# Side-chain choices for a nanobody against a DnaA domain protein

A surface that mixes acidic side chains with hydrophobic ones poses a double problem: a binder must cover the nonpolar groups while leaving each carboxylate access to water or a polar partner. The site considered here is such a surface, formed by helices and loops of the chromosomal replication initiator DnaA C-terminal domain-containing protein. Every structure and binding outcome below is computed rather than measured.

Target sequence: MCKSEIFAEILNLVGKETEVSTELILSSSKVTEVVDARSIVVFFLTEYGLYPEQIAALLHKTSASIRYLISTFESRKNTNKMIAIYLQNIRKSLENE

Starting nanobody (VHH): QVQLVESGGGLVQPGGSLRLSCAASGFRFPLRNMNWVRQPPGKGLEWVSGISAIGDTTVYADSVEGRFTIIRDNDKKMVYLQMTSLKTEDTAVYYCAKDKRVGSPRRGGDYVHEGQGTQVTVSS

Folding the sequences together gives this model.
């Protein structure tokens, strides 16, 4: 119920901030920029308290793939320094609502 | 504009129960953690309880844990505080408050209140 509203807002903000379309974020694309954006969506959903199986249902992915994105997120942040900037901007938008 | 309208306060004897309500508007209520805070007579604000945006995590001040329950209804944009086993020390104006942060609610809260509050008086 409110999970779908939270998901929709996070997806929209990530898409706008990263300039990766929401269609690509939800796709099976393995392009680095798309996977970075998808990982950011997963990060914020975990911040709102969703479990990997709930996130998997929302993204139409497996729980294993979600756990993988969670476990590799710190490494992604170290590889692409833009991710920290995206996180800061998206968090600011969420907190200004 | 953020609007938070508290109601349900009143006069009650020690050991009694009350349920406070808070109607929220003017912000994305389902995205925000919410808190109850109170101001005892002649004192500053004291955090009481917090609840996560999705409603699955609650936190309480030690002084009210086990006696108070925070509840939210995201469809109706309402927050409630169910109070039981009330004590004279619970006498205060009670406010609901929007949390400043996303993520899990913290003990002690991180909040701004906007409403007039509702008076709870616990007296023999």

Residues are numbered sequentially along each chain, not by an antibody scheme. Each variant makes one change to the template, the best design so far, which is initially the starting nanobody.

## R28Y

Binder Arg28 forms a salt bridge with target Glu9 and lies against Glu97. With tyrosine in its place, predicted affinity decreases. The variant has no reliably modelled binding mode, but a likely cost is the positive charge, which suits these acidic neighbours and which a phenol ring cannot supply.

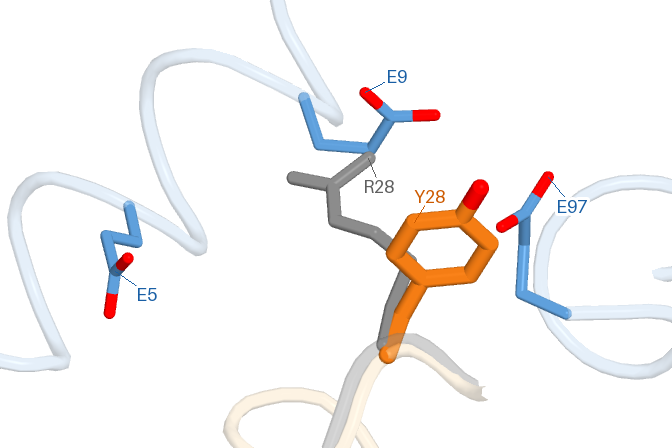
R28Y laid onto the template's pose, with the old side chain gray, the new one orange and target Glu5, Glu9 and Glu97 blue. The close-ups each come from a single predicted structure, whose polar contacts are dashed; some don't hold up in repeat predictions, and the text doesn't count them.

## I54D

Aspartate replaces binder Ile54, which rests on target Cys2, Lys3, Gly49 and Leu50. The variant is expected to be a weaker binder. Its placement is uncertain; plausibly, a carboxylate gives up nonpolar contact and is costly to remove from water, even with a lysine nearby.

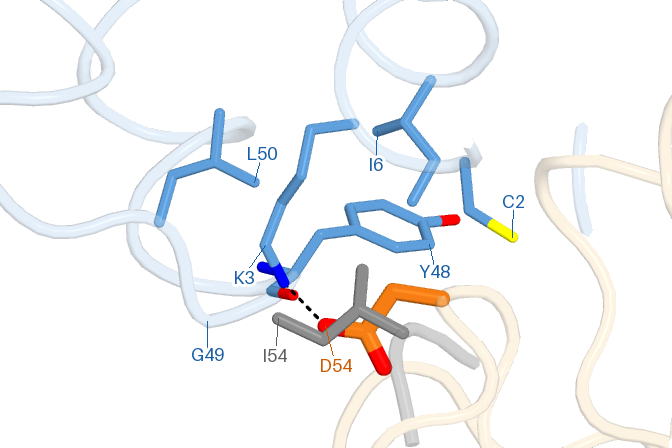
I54D beside target Cys2, Lys3, Gly49 and Leu50.

## V102L

Binder Val102 sits against target Tyr48, Leu94 and Glu95, and its backbone hydrogen-bonds to that glutamate. Changing it to leucine is predicted to be deleterious. No dependable complex emerges. Since both residues are hydrophobic, shape is the probable issue: leucine branches one carbon farther from the backbone than valine does.

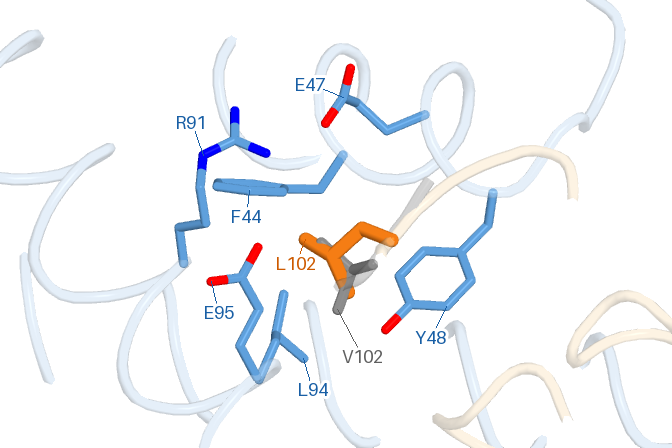
V102L with target Phe44, Tyr48, Leu94 and Glu95.

## S104N

Binder Ser104, which only grazes target Glu47, becomes asparagine. The change is predicted to be neutral, and the template keeps serine. Asparagine brushes target Glu47, Tyr48 and Gly49 without settling against any of them, which may be why its amide adds so little.

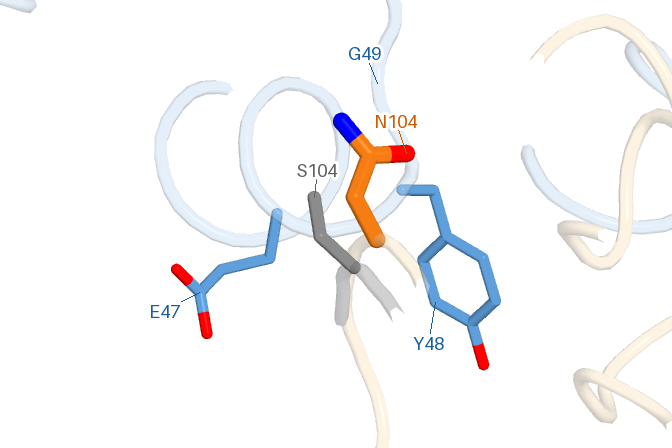
S104N near target Glu47, Tyr48 and Gly49.

## L31W

Tryptophan takes the place of binder Leu31, whose side chain meets target Ile6 and Glu9 while its backbone hydrogen-bonds to Tyr48. This variant underperforms in silico. Its contacts cannot be assigned with confidence, though a rigid indole may simply be too large for the space that leucine occupies.

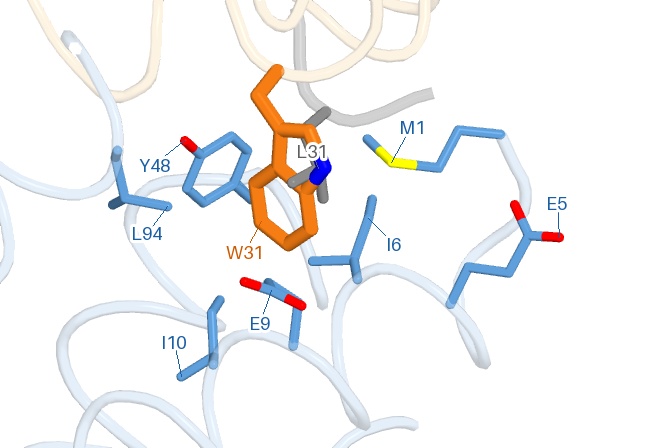
L31W among target Ile6, Glu9, Tyr48 and Leu94.

## A53S

The methyl group of binder Ala53 lies on target Tyr48, and serine adds a hydroxyl to it. Predicted affinity decreases. The bound geometry is unresolved, but one reading is that the hydroxyl enters a snug nonpolar contact without finding a hydrogen-bond partner.

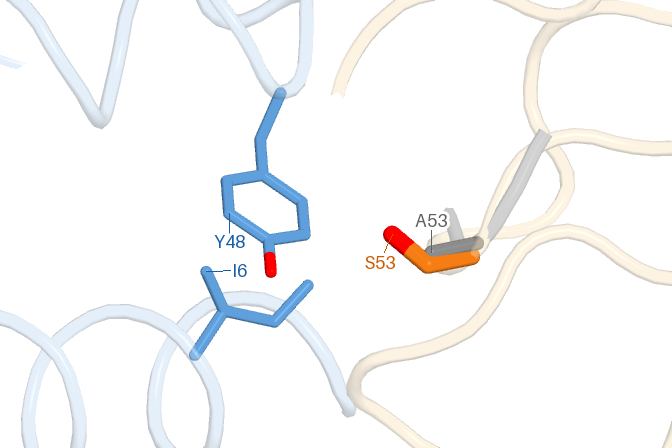
A53S next to target Ile6 and Tyr48.

## I54V

Valine shortens binder Ile54 by one carbon where it meets target Cys2, Lys3, Gly49 and Leu50. The change is predicted to be damaging, and the nanobody has no well-defined position on the target. Valine retains both hydrophobicity and branching, so the reach of isoleucine seems to matter too.

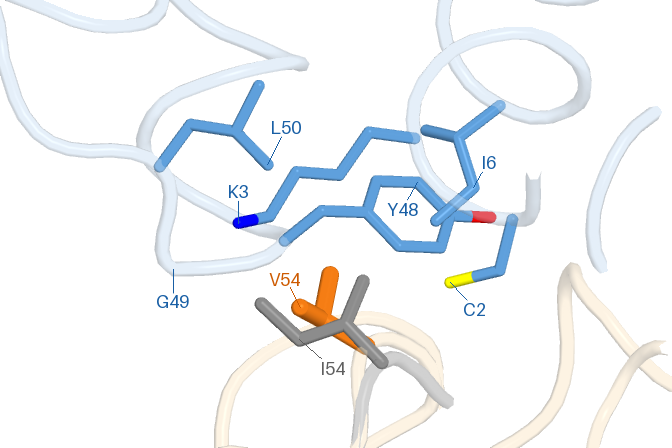
I54V with target Cys2, Lys3, Gly49 and Leu50.

## R101G

Binder Arg101 makes only glancing contact with target Glu95. With glycine here, the nanobody is expected to be a weaker binder. There is no trustworthy pose, and so faint a contact does not explain the loss. Arginine might support the loop's shape or contribute longer-range attraction to the acidic surface.

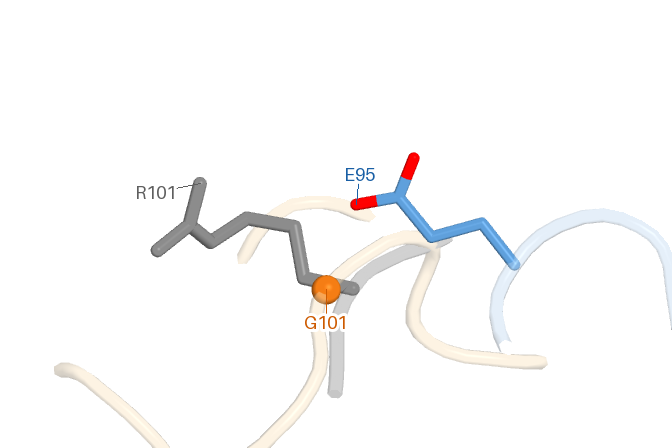
R101G near target Glu95.

## S104M

Methionine replaces binder Ser104, at the edge of contact with target Glu47. Predicted affinity increases greatly, and this variant becomes the template.

Met104 makes a backbone-to-backbone hydrogen bond with target Glu47. Elsewhere, the backbone of binder Arg28 gains a hydrogen bond to target Glu97, while binder Arg32 loses its bond to that residue's backbone. Because the new bonds do not use the methionine side chain, its effect may be indirect, through loop conformation or the seating of the nanobody. The contacts alone do not account for so large a gain.

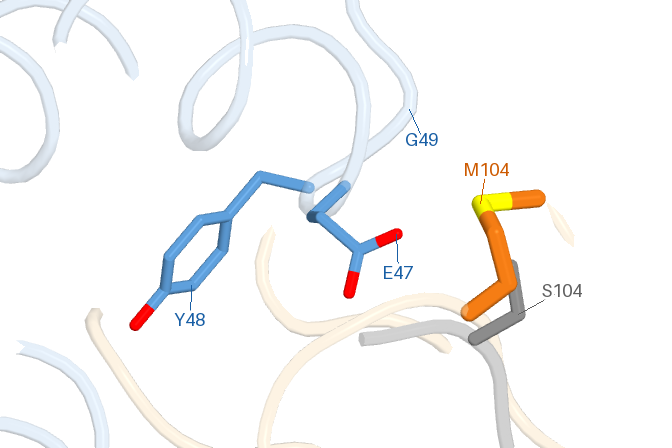
S104M beside target Glu47, Tyr48 and Gly49.

## R32S

In the Met104 template, binder Arg32 lies along target Glu95 and hydrogen-bonds to its backbone. Serine at this position is predicted to be strongly deleterious. The complex is too uncertain to inspect, but serine is probably too short to reach the same partner, and it also removes a charge that complements this region.

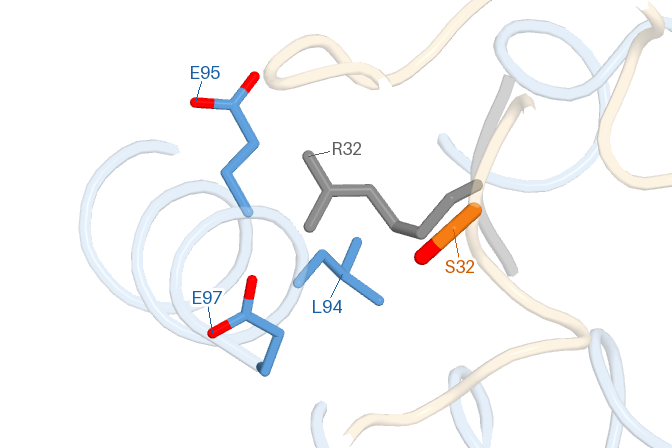
R32S with target Leu94, Glu95 and Glu97.

## V102M

Binder Val102, in contact with target Tyr48, Leu94 and Glu95, now becomes methionine. The variant underperforms the template in silico.

Met102 keeps valine's contacts and extends to target Phe44, Glu47 and Arg91. Meanwhile, the backbone hydrogen bonds from binder Arg28 to target Glu97 and from binder Met104 to target Glu47 disappear. Touching more of the target does not guarantee a better fit: a flexible, unbranched chain may brace this loop less well than valine.

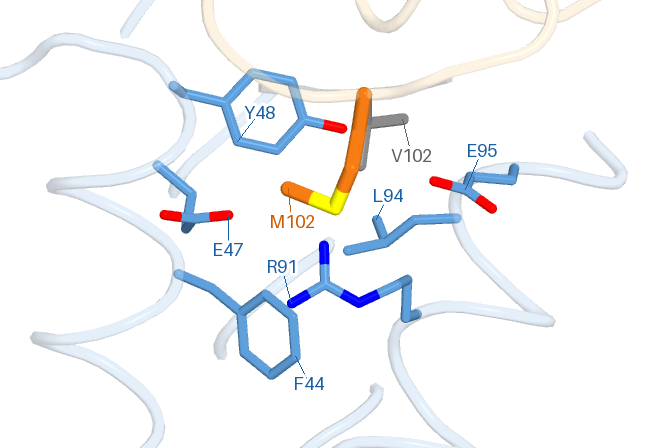
V102M among target Phe44, Glu47, Tyr48, Arg91, Leu94 and Glu95.

## R101Y

Tyrosine is substituted for binder Arg101, which scarcely reaches target Glu95. Predicted affinity decreases sharply. Tyr101 actually makes fuller contact with that glutamate, so packing does not explain the result. Both glycine and tyrosine remove a positive charge, which is consistent with an electrostatic role for arginine, although a structural role remains possible.

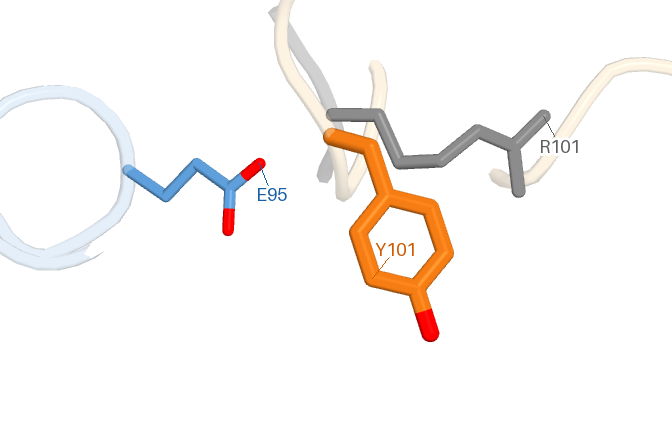
R101Y beside target Glu95.

## F27V

Binder Phe27 rests against target Glu97 in the template. Changing it to valine is predicted to be highly damaging, and no clear binding mode is found. Besides touching the target, the ring may help organize the loop that carries binder Arg28, Leu31 and Arg32, a job for which valine could be too small.

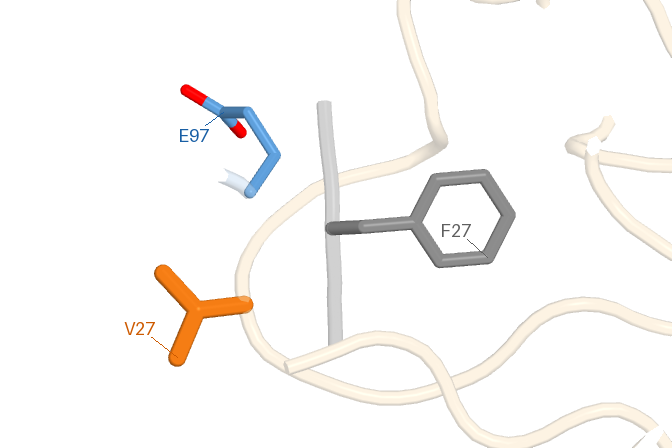
F27V laid onto the template's pose, with target Glu97.

## V102I

Isoleucine adds one carbon to binder Val102, which contacts target Tyr48, Leu94 and Glu95. The variant is expected to be a stronger binder and becomes the template, carrying Ile102 along with Met104.

Ile102 preserves those contacts and the backbone hydrogen bond to target Glu95, and also reaches target Phe44 and Arg91. Unlike leucine and methionine, it shares valine's branch at the beta carbon, so it probably fills more space while restraining the backbone in the same way. The backbone bonds of binder Arg28 and Met104 vanish here just as in V102M, so their loss alone is unlikely to explain that earlier result.

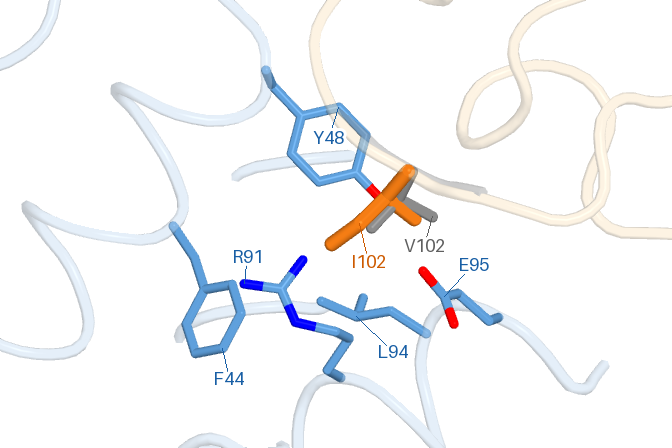
V102I with target Phe44, Tyr48, Arg91, Leu94 and Glu95.

## R32G

Glycine removes the side chain of binder Arg32, which still contacts target Glu95 and hydrogen-bonds to its backbone. The variant underperforms by a wide margin in silico, with no convincing arrangement of the two chains. As with serine, the likely cause is lost reach and charge, and glycine may loosen the loop as well.

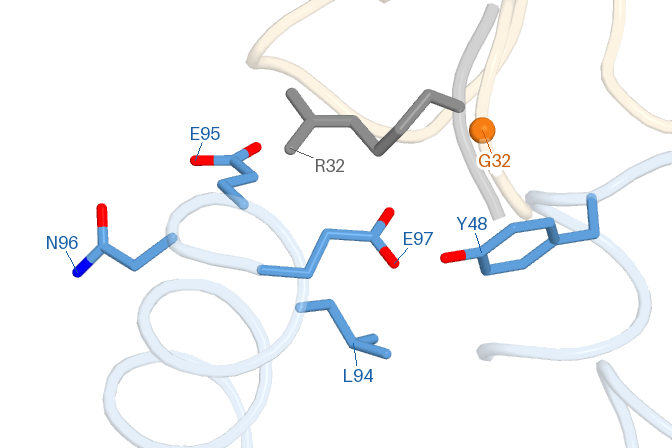
R32G near target Leu94, Glu95, Asn96 and Glu97.

## P30F

Binder Pro30, which sits on target Glu5, becomes phenylalanine. The change is predicted to be beneficial and joins Ile102 and Met104 in the template.

Phe30 covers target Ile6 as well as Glu5. Binder Leu31 now reaches target Leu94, and binder Arg28 gains a hydrogen bond to the backbone of target Ser93 and recovers its own backbone bond to target Glu97. Binder Ile54 gives up contact with target Leu50. The ring plausibly buries more nonpolar surface, while removing proline may let the loop settle differently; this variant cannot separate the two effects.

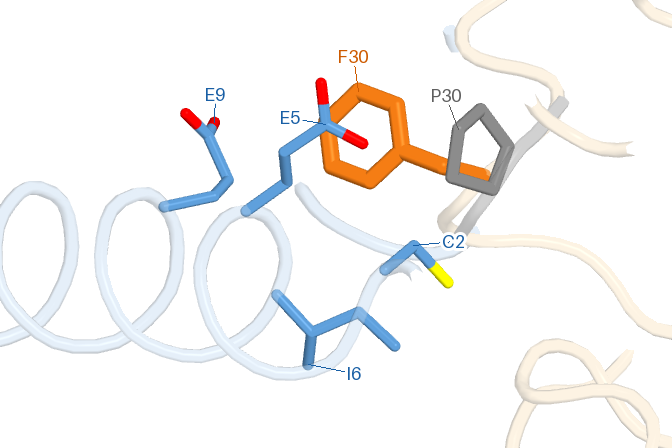
P30F beside target Cys2, Glu5, Ile6 and Glu9.

## L31Y

Tyrosine replaces binder Leu31, which now touches target Ile6, Glu9 and Leu94 and retains its backbone bond to Tyr48. The result is expected to be a much weaker binder. Its orientation on the target is in doubt, but together with L31W it suggests that this space suits a compact aliphatic group better than a large aromatic one.

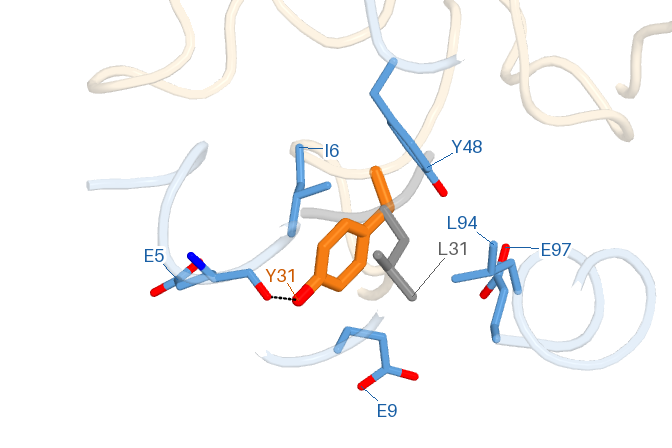
L31Y among target Ile6, Glu9, Tyr48 and Leu94.

## The final design and what the target wants

The best design combines P30F, V102I and S104M. It far outperforms the starting nanobody in silico, and its interface is modelled with confidence.

Final sequence: QVQLVESGGGLVQPGGSLRLSCAASGFRFFLRNMNWVRQPPGKGLEWVSGISAIGDTTVYADSVEGRFTIIRDNDKKMVYLQMTSLKTEDTAVYYCAKDKRIGMPRRGGDYVHEGQGTQVTVSS

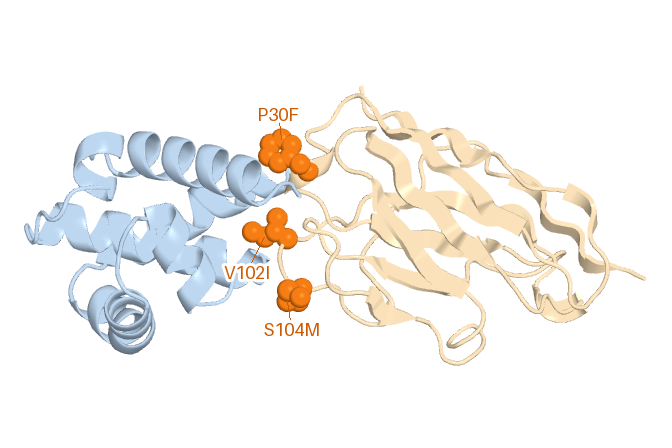
The whole final complex, with the target pale blue, the binder pale orange and the side chains that differ from the start as orange spheres.

The predictions favor closely fitted hydrophobic side chains around target Ile6, Tyr48 and Leu94. Binder position 102 prefers a beta-branched residue, with isoleucine reaching target Phe44 while its backbone bonds to Glu95. Position 31 favors leucine, position 53 a small nonpolar alanine against target Tyr48, and position 54 the full length of isoleucine against target Cys2 and Lys3. An aromatic ring is welcome at position 30, over target Glu5 and Ile6. Methionine is strongly favored at 104, for reasons the contacts leave open.

Around this core, the predictions favor arginine facing the target's acidic groups. Binder Arg28 forms salt bridges with target Glu9 and Glu97 in the final model, and binder Arg32 hydrogen-bonds to the backbone of target Glu95. Binder Arg101 and Phe27 are also worth keeping despite their limited direct contact. The changes to avoid, on this computed evidence, are removing those arginines, shrinking position 27 or 54, adding polarity at 53 or 54, placing large rings at 31 and giving up the beta branch at 102.